Q: The target is a phage protein, with this sequence: MTKFSLIPNPTFSATASIPRAGAEDGKLTFTFRHKTLEELRAMDERLQKAAEGKKAIVEPQADYLMEIVEGWALPDEFTRDNVIVLLQNYPRAFDSIGLAYTKELMGMREKN

The starting minibinder is: MKKLSEEAKEIAREAAEIILEALGPSKPDEIPAGLFSIPGMYGIKEGNATLEEVIRKARRYLRVSKNLKSPESKEQREKIKKLLEELEKLQ

Co-folded model of the target and the binder:
């Protein structure tokens, strides 16, 4: 069960801490998809190109999240439209989710 | 595609660290969230990018940060300008 494998599990869970106006951060747990560093590079380039010259970047952000997220711990169905609702209501959610993903995927831990 | 040379990797890593310091959920008066993916910026720190990609991100940072007035933002912008000049010489 704990043996190292060259091929990682296809998914993992991590919790994002999402800033909320007038309240403590909201905790939202995601089921994330494992991605290689090359896949992440390609995804970042697609995000950059899709957002170029736009005032509203929520749709490119949602597309990015649909690639790395398989589900979430909310009663609402995990869909692109509902991801857009999240991003519209919580302006810092995209970075918070990306941070949670990166910390777990790349093994970043809080240490002193 | 084209991978970074060893010289270019160090310059790219430094640029990515500066941009990452300017991003984040705790920076409400900084550049708009989501113009740079956090996983993608960490990939650059590890040398997982092409020279053109790093130059494009450095230029984007300078474009979107030009109206920031804090001493920290001005210092970060000057550092990125110098690193961009070095990257452009390596093209």
């Amino acid at each position: 069960m704990t043996k190292f494998s060259l091929i990682p599990n296809p998914t993992f869970s991590a919790t994002a801490s999402i800033p909320r106006a007038g309240a403590e951060d909201g905790k939202l747990t995601f089921t994330f998809r494992h991605k290689t560093l090359e896949e992440l590079r390609a995804m970042d380039e697609r995000l950059q190109k899709a957002a170029e010259g736009k005032k509203a970047i929520v749709e490119p952000q949602a597309d990015y999240l649909m690639e790395i997220v398989e589900g979430w711990a909310l009663p609402d169905e995990f869909t692109r439209d509902n991801v857009i609702v999240l991003l519209q209501n919580y302006p810092r959610a995209f970075d918070s989710i990306g941070l949670a993903y990166t910390k777990e995927l790349m093994g970043m831990r809080e240490k002193n | 595609m084209k991978k970074l040379s060893e010289e270019a990797k160090e310059i790219a890593r430094e640029a990515a660290e500066i941009i990452l310091e300017a991003l984040g959920p705790s920076k409400p008066d900084e550049i708009p969230a989501g113009l740079f993916s956090i996983p993608g910026m960490y990939g650059i720190k590890e040398g997982n990018a092409t020279l053109e990609e790093v130059i494009r991100k450095a230029r984007r940072y300078l474009r979107v940060s030009k109206n920031l007035k804090s001493p920290e933002s001005k210092e970060q912008r000057e550092k990125i300008k110098k690193l961009l000049e070095e990257l452009e010489k390596l093209q």

A: All structures and outcomes here come from computation, with effects judged by interface scores rather than measured in experiments.

Q: What does K57Y do in the binder's third helix?

A: It is predicted to weaken binding, so the starting design remains the parent, the best design so far. Binder Lys57 forms salt bridges with target Asp44 and Glu45, whereas the tyrosine mutant cannot be placed reliably. Losing the positive charge beside two acidic residues is the likely cost.

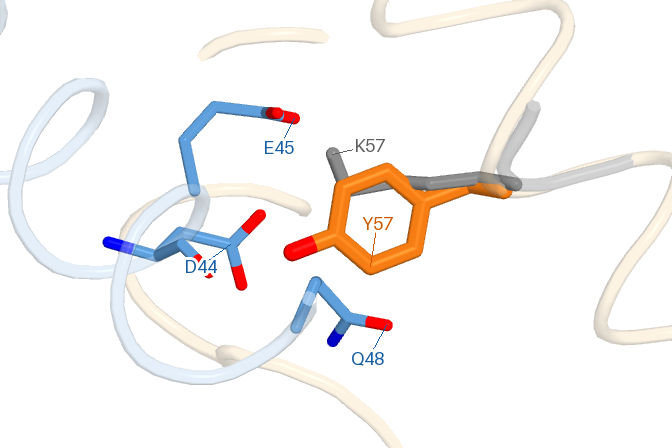
K57Y laid onto the parent's pose near target Asp44, Glu45 and Gln48, with the old side chain gray, the new one orange and target residues blue. Dashes in these pictures mark polar contacts in a single prediction; only those that persist from model to model count as bonds in the text.

Q: What about G43L, in the second helix?

A: The modelled interface improves, and this mutant becomes the parent. Binder Gly43 has no consistent contact, while leucine nestles against target Leu37, Leu40, Arg41 and Met106. Covering this largely hydrophobic patch seems to outweigh losses elsewhere, including hydrogen bonds from binder Gly34 and Asn48.

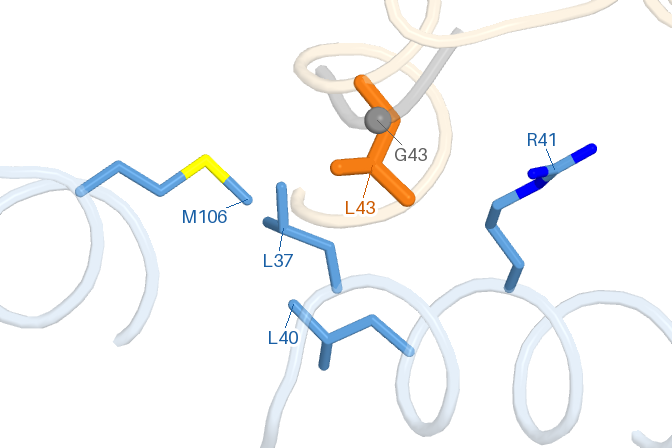
G43L with target Leu37, Leu40, Arg41 and Met106.

Q: And Y42F, next door?

A: Predicted binding is essentially unchanged, and the parent keeps Tyr42. Both rings lie against target Thr102, Met106 and Met108, which suggests that the ring does the work and the hydroxyl adds little.

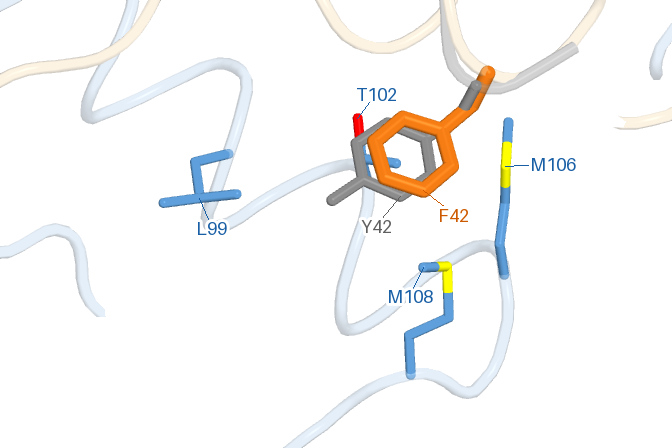
Y42F beside target Leu99, Thr102, Met106 and Met108.

Q: How does P39W fare in the same helix?

A: It is far inferior by the score. Binder Pro39 sits against target Leu40 and Tyr101, but with tryptophan the model finds no convincing arrangement. The large indole probably cannot fit where the compact proline ring does, so proline stays.

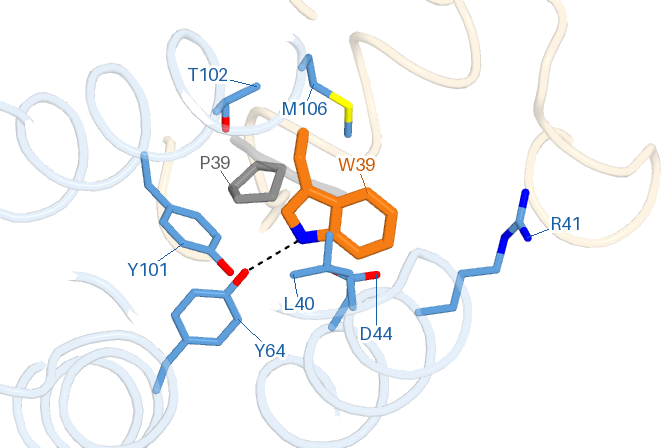
P39W among target residues including Leu40, Tyr64 and Tyr101.

Q: What happens with S37M, in the loop before that helix?

A: The modelled interface deteriorates sharply, and the edit is dropped. Binder Ser37 hydrogen-bonds to target Asp44 and rests against Tyr64, while the mutant's placement is uncertain. Methionine lacks the hydroxyl and may be too long for this polar spot.

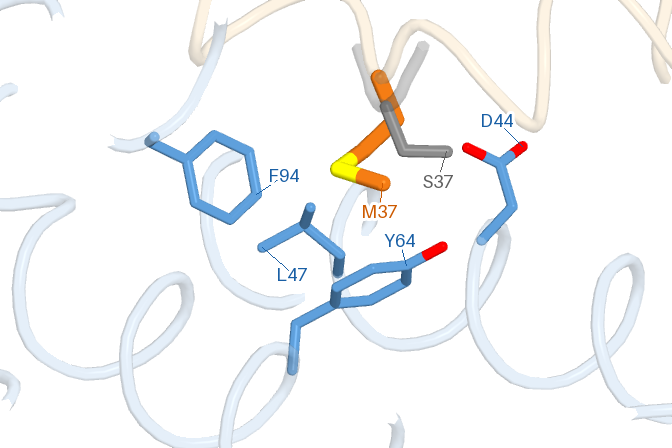
S37M with target Asp44, Leu47, Tyr64 and Phe94.

Q: And the neighbouring loop edit, F36M?

A: Predicted binding is weaker, so binder Phe36 stays. Its ring only grazes target Leu47 and Phe94. Methionine instead brushes target Gln48, which loses its hydrogen bond with binder Arg60. That loss may contribute, but such light contacts do not settle the cause.

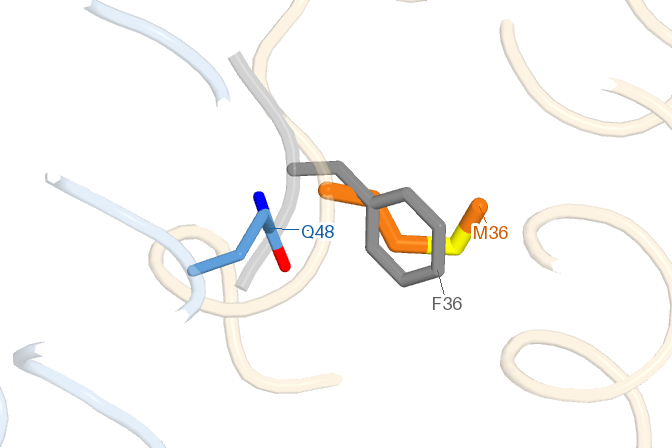
F36M beside target Gln48.

Q: What does L35G do in that loop?

A: It is predicted to strengthen binding and is carried forward. Binder Leu35 makes only glancing contact with target Gln48 and Ala51, as does glycine, which also skims Leu47. Target Gln48 now hydrogen-bonds to binder Lys57 instead of Arg60. Glycine's backbone freedom may let the loop settle more comfortably, with little packing given up.

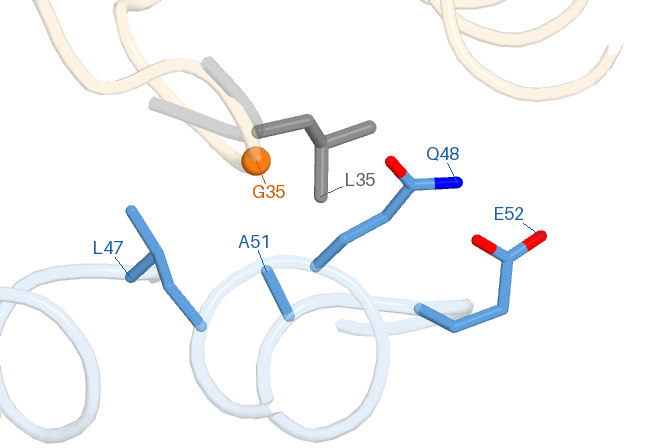
L35G near target Leu47, Gln48, Ala51 and Glu52.

Q: How about I38L, in the second helix?

A: The modelled interface deteriorates, and the parent stands. Binder Ile38 lies across target Asp95, Gly98, Leu99 and Thr102, and leucine keeps all but Thr102. The two side chains are the same size, so shape, particularly where they branch, probably matters.

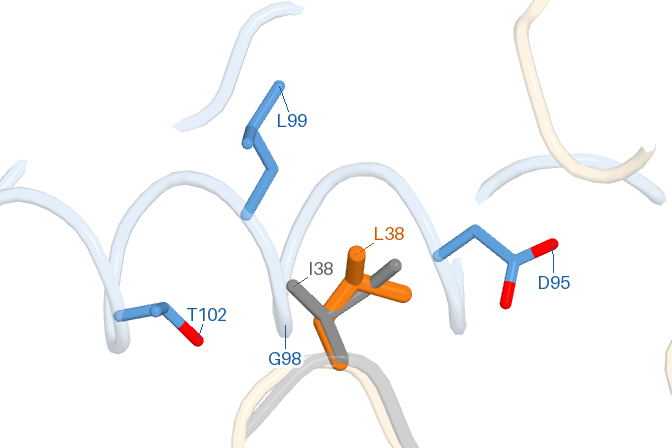
I38L against target Asp95, Gly98, Leu99 and Thr102.

Q: What comes of G24D, just after the first helix?

A: This mutant is superior by the score and becomes the parent. Glycine and aspartate both make only faint contact with target Arg92, but the backbone of binder Lys27 gains a hydrogen bond to that arginine. A nearby negative charge may help hold it against the loop.

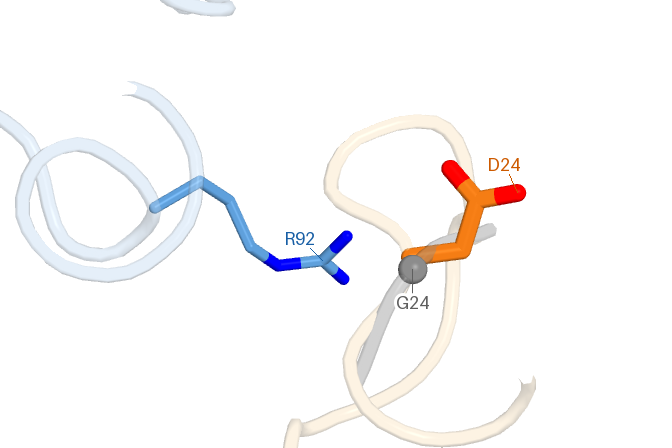
G24D beside target Arg92.

Q: And E53Q, in the third helix?

A: The score is about level, so binder Glu53 stays. Glutamate forms a salt bridge with target Arg41 but sits near the like charge of Glu45. Glutamine contacts both and hydrogen-bonds to Glu45, while binder Ser37 gains a backbone hydrogen bond to target Asp44. Giving up an attraction and a repulsion together appears to be an even trade.

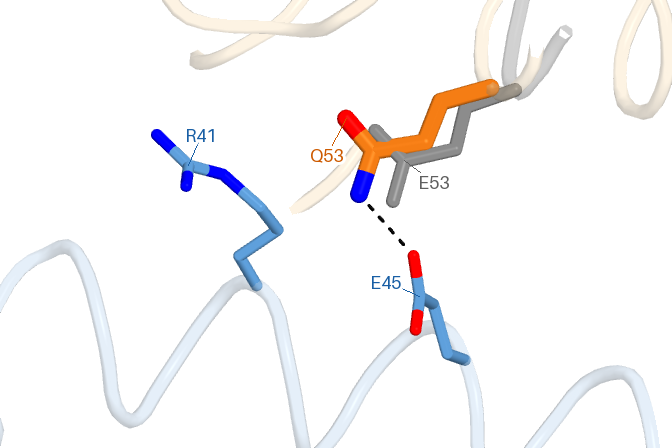
E53Q with target Arg41 and Glu45.

Q: Back at binder position 38, what does I38V do?

A: Predicted binding hardly moves, and isoleucine is retained. Valine keeps target Gly98 and Leu99 but loses Asp95 and Thr102, while binder Pro39 picks up target Gly98. Losing Thr102 therefore cannot by itself explain the leucine result. Branching at the beta carbon, shared by valine and isoleucine, may be what suits this site.

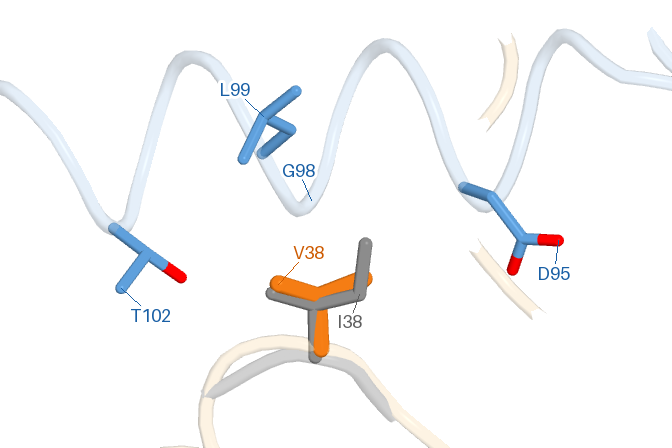
I38V against target Asp95, Gly98, Leu99 and Thr102.

Q: What about A33G, in the long loop?

A: The modelled interface improves, making this the new parent. Binder Ala33 lightly touches target Ile57, and glycine brushes both Ala51 and Ile57. Farther away, target Arg92 gains a salt bridge with binder Asp29 and a hydrogen bond to the backbone of binder Leu23, although binder Ile31 and Pro39 lose some packing. The benefit looks indirect, perhaps arising from a more pliable loop.

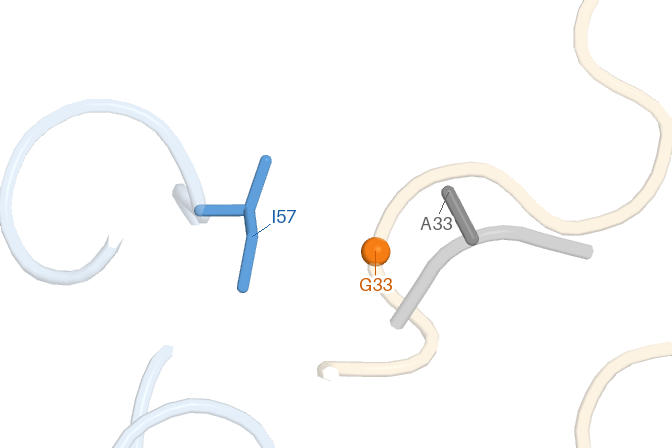
A33G near target Ile57, with the old binder laid onto the new pose.

Q: How does S37Q compare?

A: Predicted binding is much weaker, and the edit is set aside. In this parent, binder Ser37 hydrogen-bonds to both target Asp44 and Tyr64. Glutamine holds no lasting contact, the binder shifts, and its Leu23 and Asp24 lose their backbone hydrogen bonds to target Arg92. Polarity alone seems insufficient when the side chain is longer.

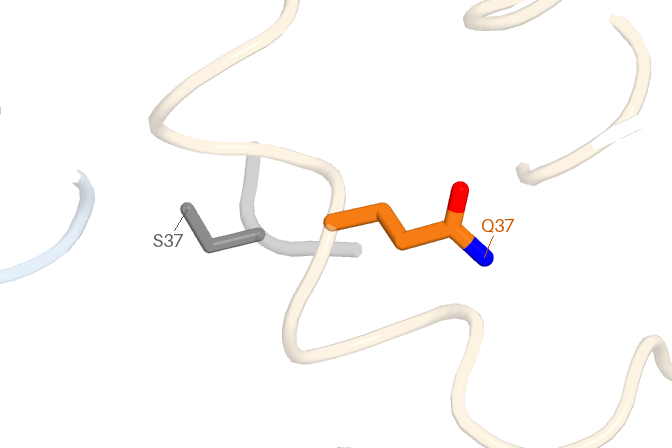
S37Q with the old binder laid onto the new pose and no target residue near enough to draw.

Q: And P25V, early in the long loop?

A: It is predicted to weaken binding greatly, so binder Pro25 remains. Proline rests on target Asp95, Ser96 and Leu99, and valine trades Leu99 for Arg92. Binder Asp29 loses its salt bridge to that arginine, though binder Ile31 and Pro39 regain packing. Proline's rigid ring may set the loop's shape here.

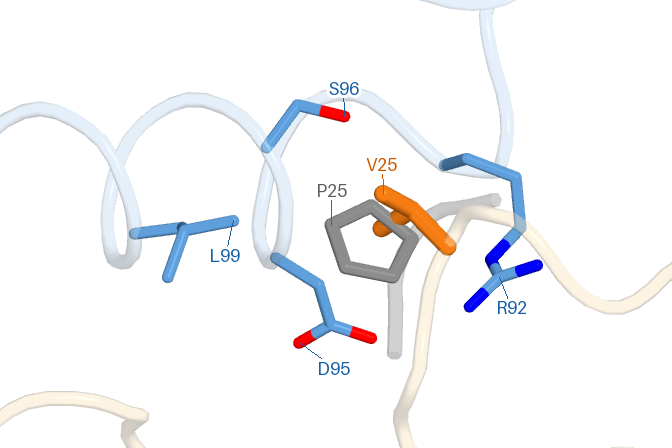
P25V with target Arg92, Asp95, Ser96 and Leu99.

Q: What happens when L43G restores the starting residue?

A: The modelled interface deteriorates severely, and binder Leu43 is kept. Its packing against target Leu37, Leu40, Arg41 and Met106 shrinks to a slight touch on Arg41. The binder also moves, bringing its Pro25 against target Met108. This supports reading the leucine as an anchor for the whole pose.

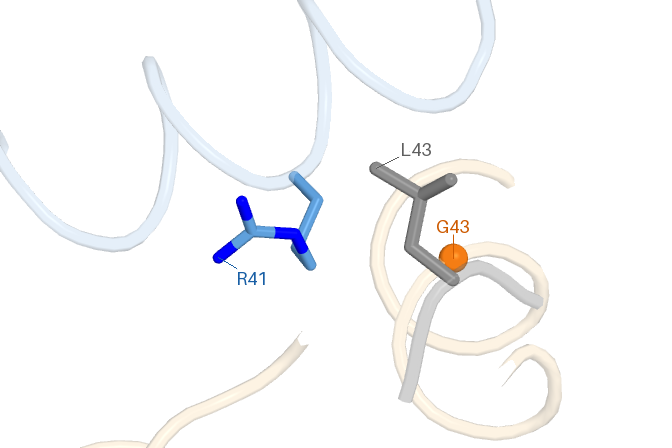
L43G near target Arg41, with the old binder laid onto the new pose.

Q: What does D24L do?

A: The mutant is markedly inferior by the score, so binder Asp24 stays. Either residue hydrogen-bonds to target Arg92 through its backbone, but with leucine the salt bridge from binder Asp29 to that arginine disappears, despite added packing elsewhere. Since aspartate outranks both glycine and leucine, its charge plausibly helps organize this region.

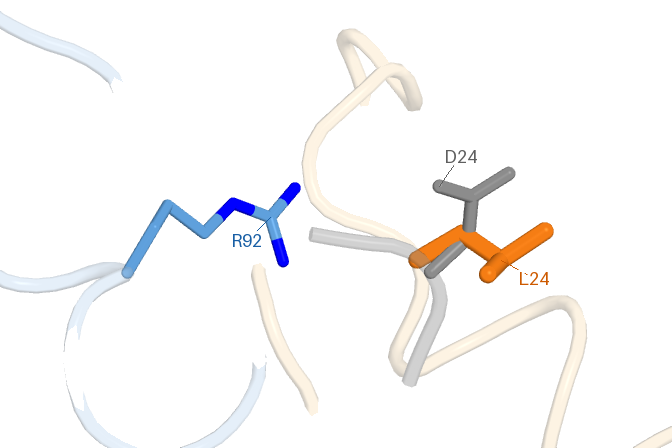
D24L beside target Arg92.

Q: And S37L?

A: Predicted binding is far weaker, and the parent is unchanged. Leucine cannot supply serine's side-chain hydrogen bonds to target Asp44 and Tyr64, and no dependable pose emerges. Together with methionine and glutamine, it points to a site that needs a small polar residue.

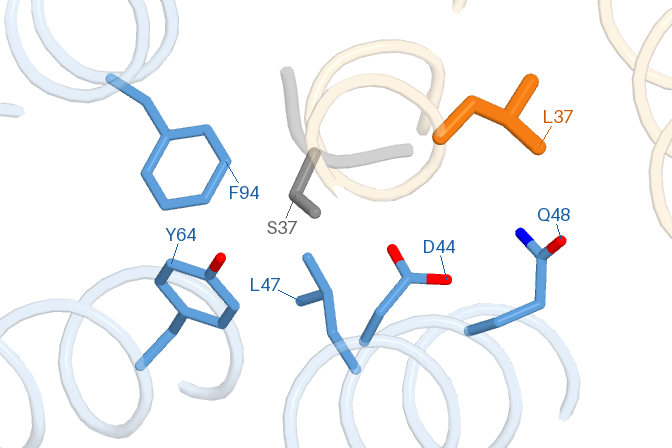
S37L laid onto the parent's pose near target Asp44, Leu47, Gln48, Tyr64 and Phe94.

Q: How does R56Y fare in the third helix?

A: It makes little difference to the score and is not adopted. Binder Arg56 forms a salt bridge with target Glu45. Tyrosine instead leans on target Gln48 and Glu52 and hydrogen-bonds to the latter, while binder Arg60 loses its packing against both. The gains and losses apparently cancel.

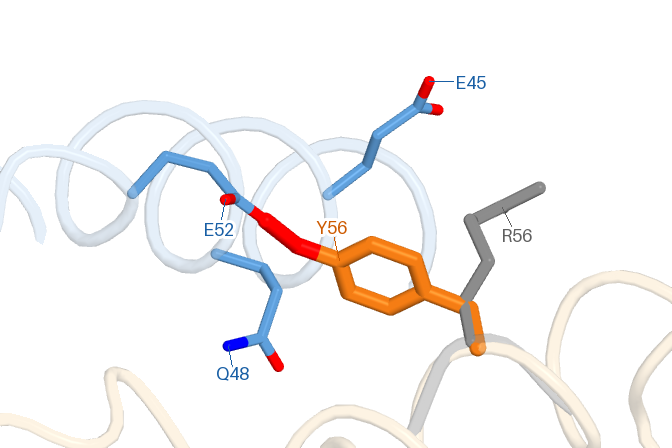
R56Y with target Glu45, Gln48 and Glu52.

Q: What about E53D?

A: The modelled interface is about as good as before, and the parent keeps Glu53. Aspartate preserves the salt bridge to target Arg41 and avoids the close approach to Glu45, but binder Arg56 loses its bridge to that glutamate. This may offset any relief from repulsion.

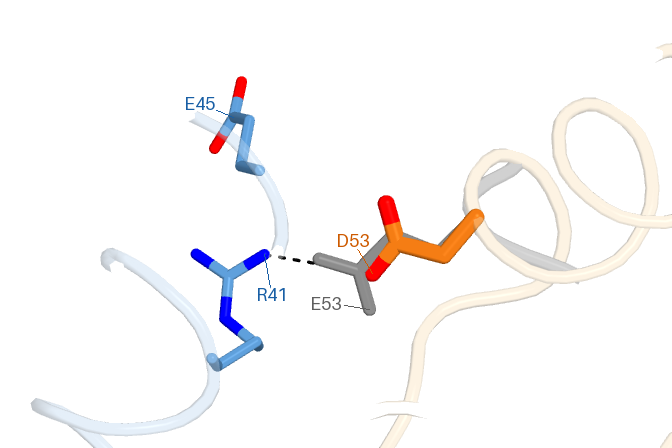
E53D with target Arg41 and Glu45.

Q: Which design is best overall?

A: The one carrying G24D, A33G, L35G and G43L. Its predicted binding is far stronger than the starting design's, and its interface is modelled with confidence.

Its sequence is: MKKLSEEAKEIAREAAEIILEALDPSKPDEIPGGGFSIPGMYLIKEGNATLEEVIRKARRYLRVSKNLKSPESKEQREKIKKLLEELEKLQ

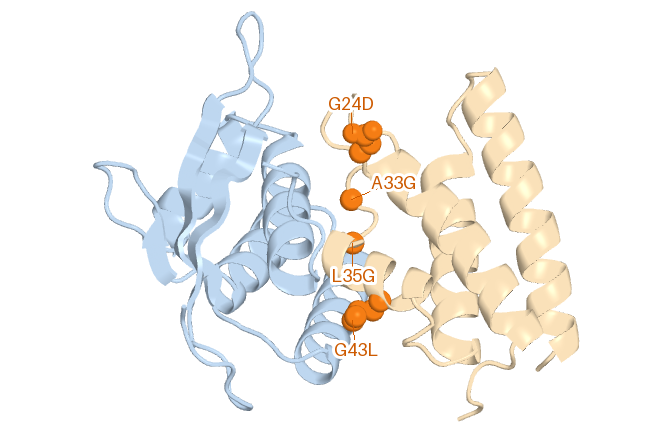
The final complex, with the target pale blue, the binder pale orange and side chains that differ from the start as orange spheres.

Q: What does this target want from a binder?

A: The predictions favor a hydrophobic face on the binder's second helix. That means leucine at 43 against target Leu37, Leu40 and Met106, a beta-branched residue at 38 over target Gly98 and Leu99, and compact proline at 39. Either tyrosine or phenylalanine serves at 42. Just before this helix, they favor serine at 37, hydrogen-bonding to target Asp44 and Tyr64.

Elsewhere in the binder's loop, they favor Asp24 and Pro25 in the stretch that engages target Arg92, and glycines at 33 and 35, where the original side chains make little contact. On the third helix, binder Lys57 suits target Asp44, while positions 53 and 56 tolerate the alternatives tried.

The predicted liabilities in the binder are bulk at 37 or 39, leucine at 24 or 38, valine at 25, methionine at 36, tyrosine at 57 and removal of the side chain at 43.